The starting design is a 124-residue nanobody (VHH) modelled against a DUF4176 domain-containing protein from Bacillota. All structures, and the effects of all substitutions, are inferred from computational prediction rather than measured.

Target sequence: MWNGLLPVGSIVMLEGGNERLMIIGNCIVKEADHSKIFDYAGCLFPTGYKDADHIYMFNREKISRVYCVGYLDDEADGWLDKMEDNLKGLRDGTIKVDL

Starting nanobody: QVQLQESGGGLVQPGGSLRLSCAASGRTSSNDTAGWFRQAPGKGREFVASIIWPIGATDYTDSVKGRFTISRDNAKNTMYLQMNNLKPEDTATYYCARSKDGFDGLSADDYDHWGQGTQVTVSS

Predicted complex (target, then binder):
Amino acid sequence: MWNGLLPVGSIVMLEGGNERLMIIGNCIVKEADHSKIFDYAGCLFPTGYKDADHIYMFNREKISRVYCVGYLDDEADGWLDKMEDNLKGLRDGTIKVDL
Amino acid sequence: QVQLQESGGGLVQPGGSLRLSCAASGRTSSNDTAGWFRQAPGKGREFVASIIWPIGATDYTDSVKGRFTISRDNAKNTMYLQMNNLKPEDTATYYCARSKDGFDGLSADDYDHWGQGTQVTVSS
Repeated sequence: MWNGLLPVGSIVMLEGGNERLMIIGNCIVKEADHSKIFDYAGCLFPTGYKDADHIYMFNREKISRVYCVGYLDDEADGWLDKMEDNLKGLRDGTIKVDL
Repeated sequence: QVQLQESGGGLVQPGGSLRLSCAASGRTSSNDTAGWFRQAPGKGREFVASIIWPIGATDYTDSVKGRFTISRDNAKNTMYLQMNNLKPEDTATYYCARSKDGFDGLSADDYDHWGQGTQVTVSS
């Protein structure tokens, strides 16, 4: 449903989910498996970040609702453009990550 | 260590329903993804459904959407697969699986722990 990257601070719900998430990161590569590349990392809203055991990784296709779009200025737009490029390169194999 | 046990399989006529259960024992991560996979003879394990345990987010393979429902019960540490309108094509051994990470696990390789399987047979 949502085709572009949402900025950090956006608040969303995932398909089937019953908890709101706040996006806290973009372009996530899971350490144990380089083929697992996610658009977002999120934490529970309103409680916020606690620790690595309460971080959830997901792609834009999983988002069922956007409650709030995070703060967006020229610097944030540039970051999101860079992360879109990185995601494309990681997914098509032109960029590699050593973990 | 986590141990998983499936139950609820059996023989059913086309159009019938079954409810599979997957009970977990031992210590589980708060960040688990749980899933159901199935394997017909001569085939690999095929993704059926998943749930990100803490937040309830679900995914389904296209052939079961609208017919199967994954759910969980935190108090019993048990995951379920409600299978309605069963078809001969659903005949397989069904396996439950758990991962220690909170992400959308669509591949068998994403899962760390597996049950032993329960047979579902839909007679033609």

Numbering runs sequentially along each chain rather than by an antibody scheme, and residues belong to the nanobody unless marked as the target's. In CDR1, N31 lies against target D53 and Y56 and hydrogen-bonds to the backbone of target I55. CDR2 gathers I52, P54 and I55 around target Y56, rests A57 on target L14, and forms backbone hydrogen bonds through I55 and T58. In CDR3, the G102 backbone pairs with that of target M57, while F103 sits among target K30, F38 and M57. D101 and D110 form salt bridges with target K30 and K36, respectively, although D110 is also near the like-charged target D33. This nanobody is the initial working design, which is replaced only when a variant is predicted to improve on it.

## Variant 1: F103Y

F103Y adds a hydroxyl to the CDR3 ring that contacts target K30, F38 and M57. Predicted binding is essentially unchanged, and the substitution is not kept. Y103 retains those neighbours and also reaches target K36, but D101 and D110 lose their packing against target K30 and K36, respectively. The site seems to accept either ring, with gains and losses perhaps cancelling.

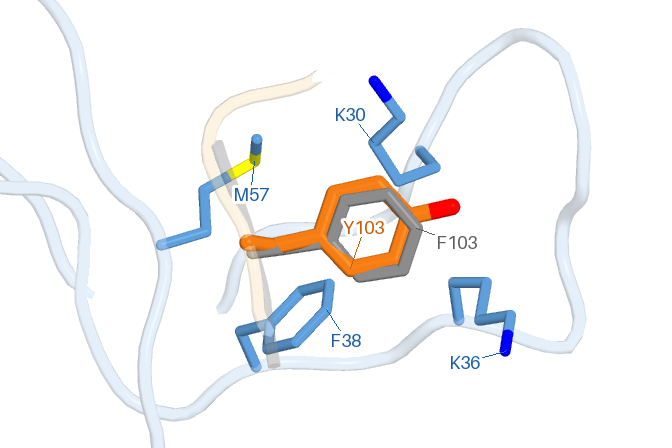
F103Y is shown with the old side chain in gray, the new one in orange, and target K30, K36, F38 and M57 in blue. The close-ups each come from a single predicted structure, whose polar contacts are dashed; the text follows the consensus of the predictions, so the two can differ.

## Variant 2: D59G

D59G removes a CDR2 carboxylate that only grazes target K62. The variant is a poorer predicted binder and cannot be placed reliably on the target. Attraction to the lysine may matter despite the slight contact, or glycine may loosen the backbone beside T58.

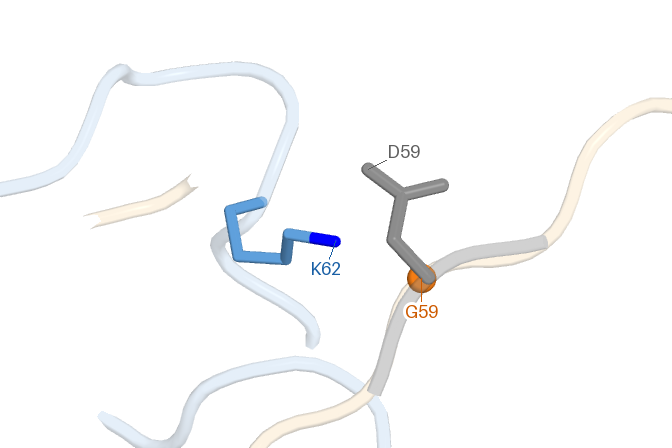
D59G is shown with target K62.

## Variant 3: D59Q/D104Y

D59Q/D104Y neutralizes two aspartates: D59, close to target K62, and D104 in CDR3, which brushes target F38, M57 and K62. The pair is predicted to weaken binding, and no dependable arrangement of the complex emerges. Loss of negative charge near the lysine is a plausible cause, though the two effects cannot be separated.

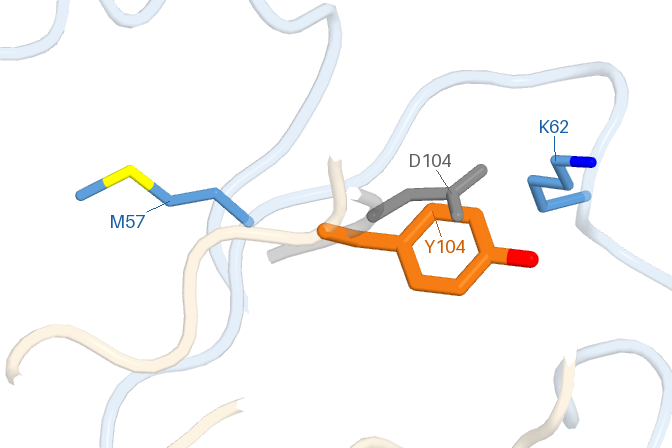
D104Y appears alongside target M57 and K62.

## Variant 4: I52L

I52L moves the branch point of a CDR2 side chain that rests on target Y56. The substitution is expected to hurt binding, and the leucine's contacts are uncertain. Since hydrophobicity hardly changes, the shape of isoleucine probably matters, either against the ring or in supporting the loop.

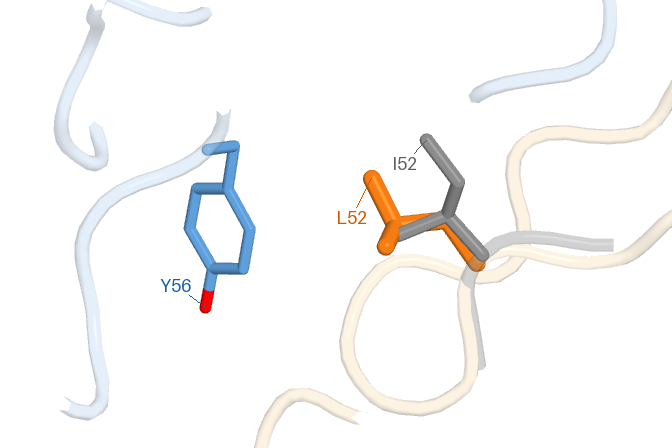
I52L is drawn with target Y56.

## Variant 5: A57E

A57E replaces the CDR2 methyl group that touches target L14 with a longer, acidic side chain. This is predicted to weaken binding and leaves the nanobody's position unresolved. A charged group is probably hard to accommodate so close to a leucine.

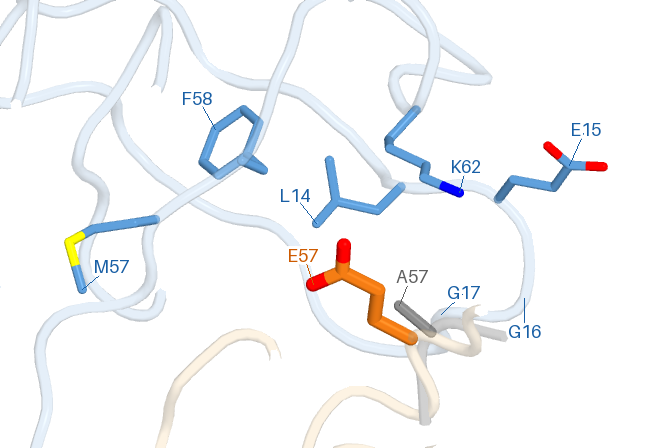
A57E is shown among target residues including L14, M57, F58 and K62.

## Variant 6: T58I/D59E

T58I/D59E alters adjacent CDR2 residues. The T58 backbone hydrogen-bonds to the backbone of target E15 and to target K62, which D59 touches lightly. The result is a poorer predicted binder with no well-defined placement. Preserving the charge at position 59 is therefore not sufficient here, and either the longer acid or the missing threonine hydroxyl could be responsible.

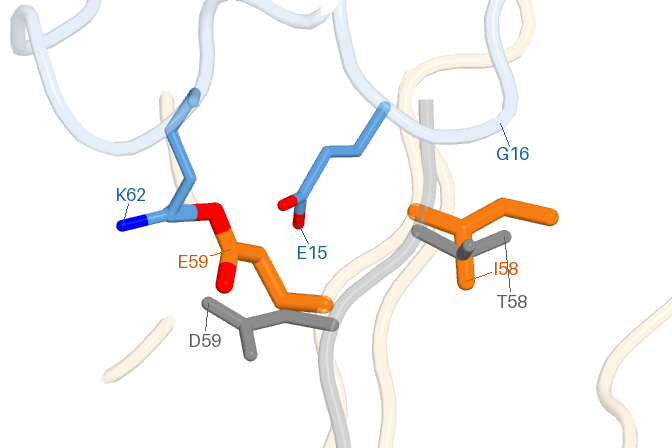
T58I/D59E appears with target E15, G16 and K62.

## Variant 7: S30L

S30L puts a hydrophobic side chain at a CDR1 position that has no consistent contact with the target. It is expected neither to help nor to hurt, so serine stays. L30 gains a contact with target H54, while in CDR3, D101 no longer packs against target K30, and target M57 loses both its hydrogen bond to G102 and its contact with F103. The gain in one loop may be offset in the other.

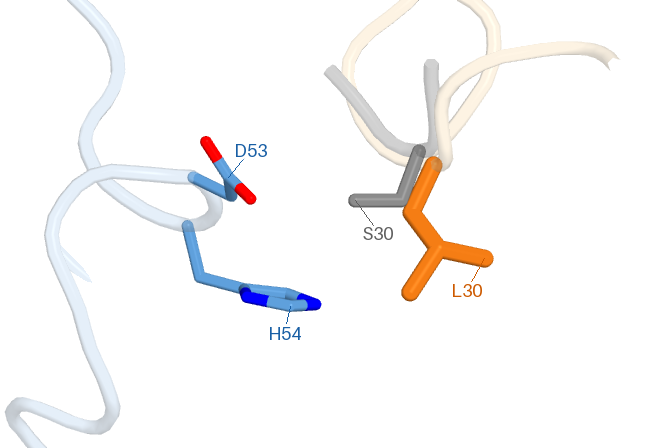
S30L is shown with target D53 and H54.

## Variant 8: F103K/D104W

F103K/D104W exchanges the ring lying on target K30, F38 and M57 for lysine, and the aspartate skimming target F38, M57 and K62 for tryptophan. Together they are expected to hurt binding, and their new contacts cannot be assigned. A positive charge near target K30 and K36 is probably unfavorable, but the bulk of tryptophan could also contribute.

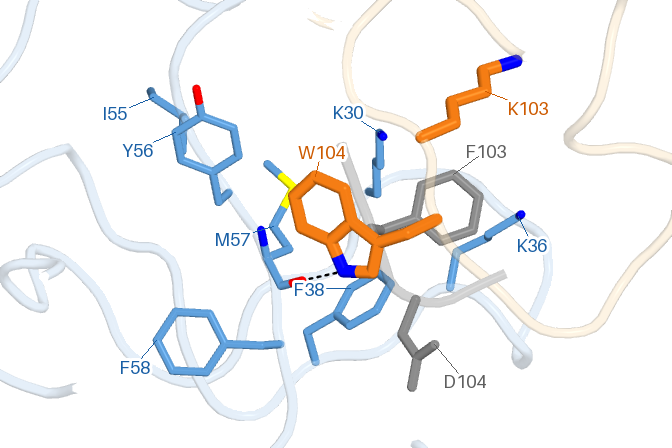
F103K/D104W is drawn with target residues including K30, K36, F38 and M57.

## Variant 9: G56Q/A57D

G56Q/A57D enlarges two small CDR2 residues: G56, at the fringe of target G16, G17 and N18, and A57, against target L14. The variant is a poorer predicted binder whose orientation is uncertain. As with A57E, an acid may be ill suited beside the leucine, and the loop may also depend on glycine's backbone freedom.

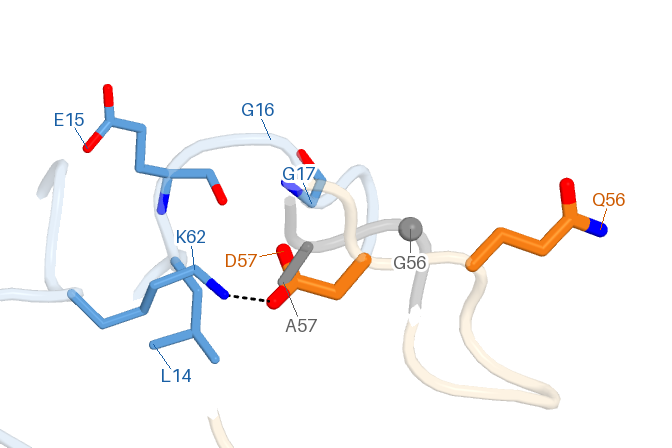
G56Q/A57D is shown with target L14, E15, G16, G17 and K62.

## Variant 10: S30T/N31R

S30T/N31R changes S30, which lacks a stable partner, and N31, which contacts target D53 and Y56 and the backbone of target I55. Predicted binding stays about level, and neither substitution is carried forward. T30 only brushes target D53, H54 and Y56. R31 keeps the packing of asparagine but hydrogen-bonds to the backbone of target A52 instead, while D110 loses its packing against target K36. One backbone bond appears to stand in for another.

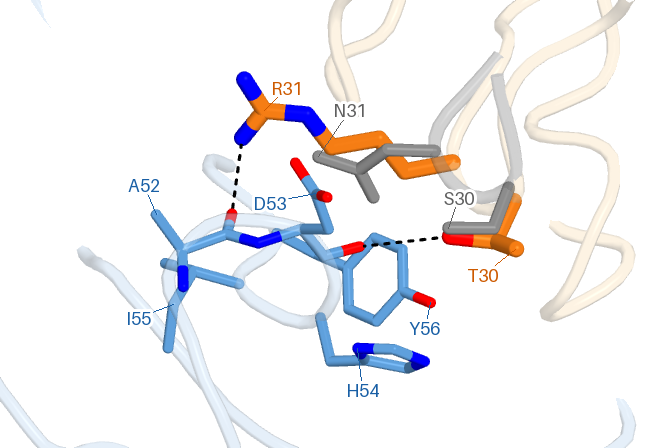
S30T/N31R appears with target A52 through Y56.

## Variant 11: N31W

N31W introduces an indole where asparagine meets target D53 and Y56 and bonds to the backbone of target I55. It is predicted to weaken binding, with no trustworthy model of the new interface. Arginine is tolerated here alongside S30T, so the difficulty is more likely tryptophan's rigid, largely nonpolar ring than size alone.

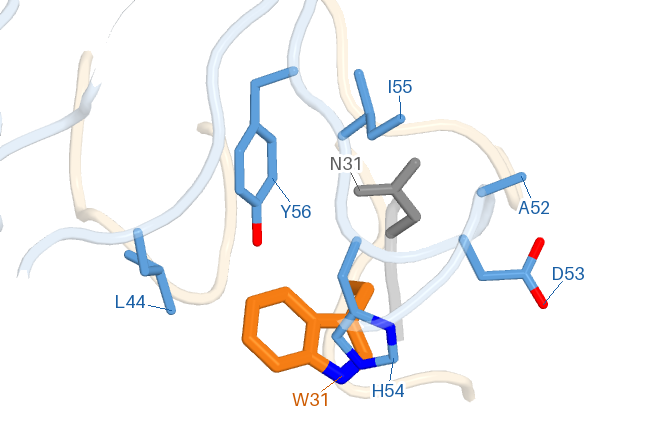
N31W is shown with target L44 and A52 through Y56.

## Variant 12: I55H/G56E

I55H/G56E makes CDR2 more polar. I55 lies against target E19, L21 and Y56 and pairs with the backbone of target N18, while G56 grazes target G16 through N18. The combination is expected to hurt binding and gives no settled docking geometry. Histidine may fit the partly hydrophobic patch poorly, or glutamate may be repelled by target E15 and E19.

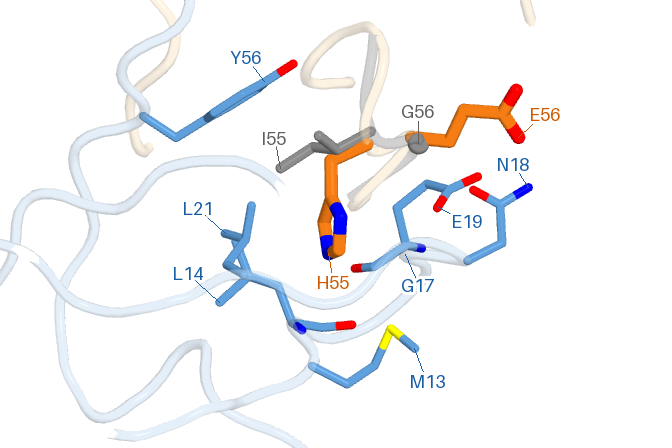
I55H/G56E is drawn with target residues including N18, E19, L21 and Y56.

## Variant 13: A57V/G102Y

A57V/G102Y adds bulk at A57, next to target L14, and at G102, whose backbone bonds to that of target M57. This variant is a poorer predicted binder, and its contacts remain undetermined. Either larger side chain could crowd the interface, and the pair does not reveal which.

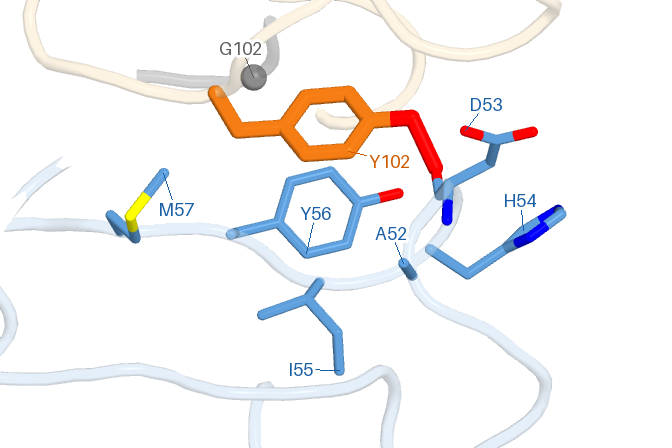
G102Y appears with target A52 through M57.

## Variant 14: D59K/F103I

D59K/F103I reverses the charge near target K62 and places a branched aliphatic group where the ring meets target K30, F38 and M57. The substitutions are predicted to weaken binding, and the complex is poorly defined. Repulsion between the lysines and loss of aromatic packing are both reasonable explanations.

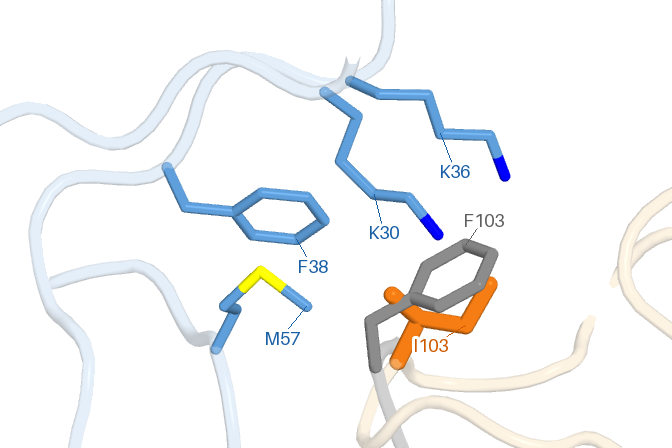
F103I is shown with target K30, K36, F38 and M57.

## Variant 15: I55G

I55G deletes the side chain that contacts target E19, L21 and Y56, at a residue whose backbone bonds to target N18. The change is expected to hurt binding, and no reliable placement is found. Glycine could in principle still make the backbone bond, which suggests that isoleucine's packing, or its restraint on the loop, is important.

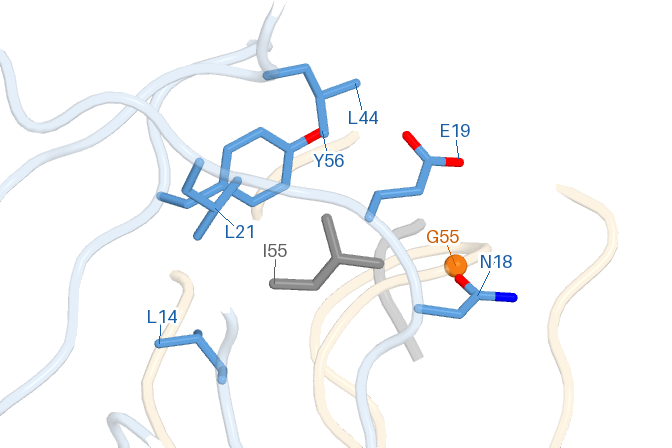
I55G is drawn with target L14, N18, E19, L21, L44 and Y56.

## Variant 16: G102L

G102L adds a side chain to the CDR3 residue whose backbone pairs with that of target M57. It is predicted to strengthen binding greatly, and this variant becomes the working design. L102 preserves the hydrogen bond and now lies along target H54, I55 and Y56, although N31 loses its packing against target D53, as does D110 against target K36. Leucine probably buries surface that glycine leaves uncovered. The contrast with A57V/G102Y could reflect either a poorer fit of tyrosine or the accompanying valine.

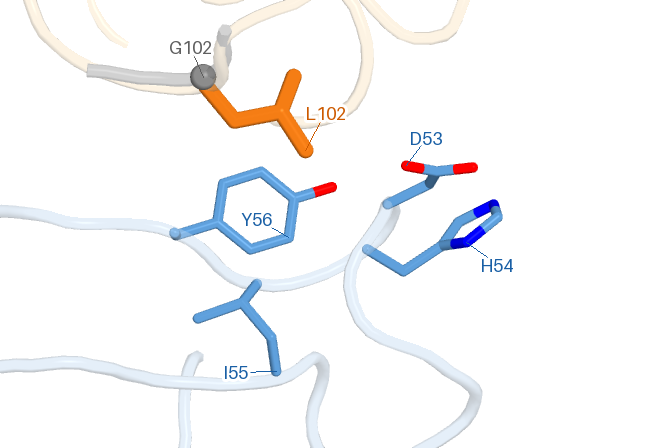
G102L is shown with target D53, H54, I55 and Y56.

## Variant 17: P54S/S99L

P54S/S99L, made with L102 in place, replaces the CDR2 proline that rests on target Y56 and a CDR3 serine with no persistent target contact. The variant is a better predicted binder, and both substitutions enter the working design. S54 hydrogen-bonds to target Y56, whereas L99 still has no regular partner on the target. I55 gives up a contact with target L14 that is present in the preceding working design. The new hydrogen bond may explain the gain, but L99 could also act by shaping CDR3, and neither substitution is tested alone.

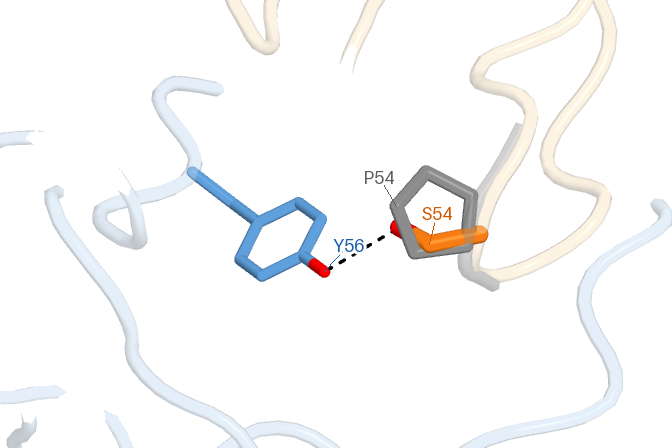
P54S appears with target Y56.

## Variant 18: F103L

F103L substitutes leucine for the ring that, in the working design, contacts target K36, F38 and M57. It is predicted to weaken binding sharply, and phenylalanine is retained. L103 reaches only target F38. Given that tyrosine is tolerated in the starting design, a broad aromatic ring seems to span this site in a way that a smaller aliphatic group cannot.

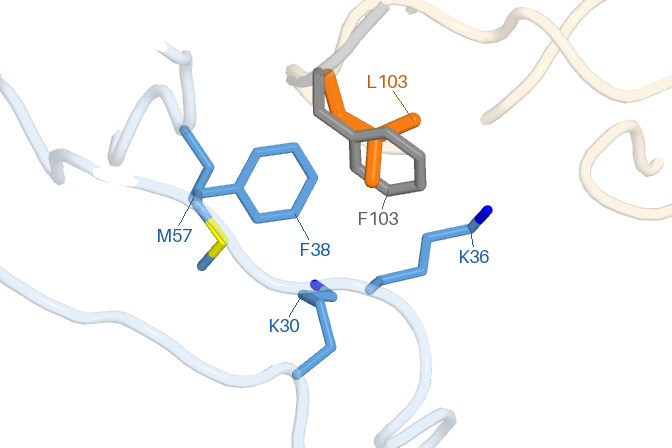
F103L is shown with target K30, K36, F38 and M57.

## The resulting design

The best design overall is P54S/S99L/G102L, a far better predicted binder than the starting nanobody.

Final nanobody: QVQLQESGGGLVQPGGSLRLSCAASGRTSSNDTAGWFRQAPGKGREFVASIIWSIGATDYTDSVKGRFTISRDNAKNTMYLQMNNLKPEDTATYYCARLKDLFDGLSADDYDHWGQGTQVTVSS

Its interface is modelled with confidence. Besides the new contacts of S54 and L102, N31 now packs against and hydrogen-bonds to target H54, and D59 forms a salt bridge with target K62. The salt bridges of D101 and D110 persist.

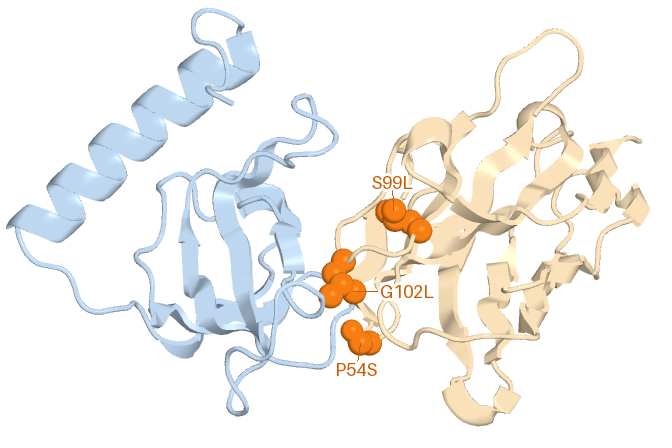
The whole final complex is shown with the target in pale blue, the nanobody in pale orange, and the side chains that differ from the start as orange spheres.

## What the target asks of a binder

The predictions favor a binder that surrounds target Y56 and covers target F38 and M57, with backbone hydrogen bonds from positions 55, 58 and 102. The clearest preferences are in CDR3: leucine at 102, lying along target H54 through Y56, and an aromatic ring at 103. In CDR2 they favor isoleucine at 52 and 55, alanine at 57 and aspartate at 59, with a hydrogen-bonding serine at 54 supported only in combination with L99. The acids at 59, 101 and 110 complement target K62, K30 and K36, although the latter two acids are never varied. CDR1 appears more permissive, accepting leucine at 30 or the T30/R31 pair without predicted gain.

Single substitutions argue against leucine at 103 or 52, glycine at 55 or 59, glutamate at 57 and tryptophan at 31. Changes at G56, T58 and D104 occur only in unfavorable pairs, so the case for preserving those residues is weaker.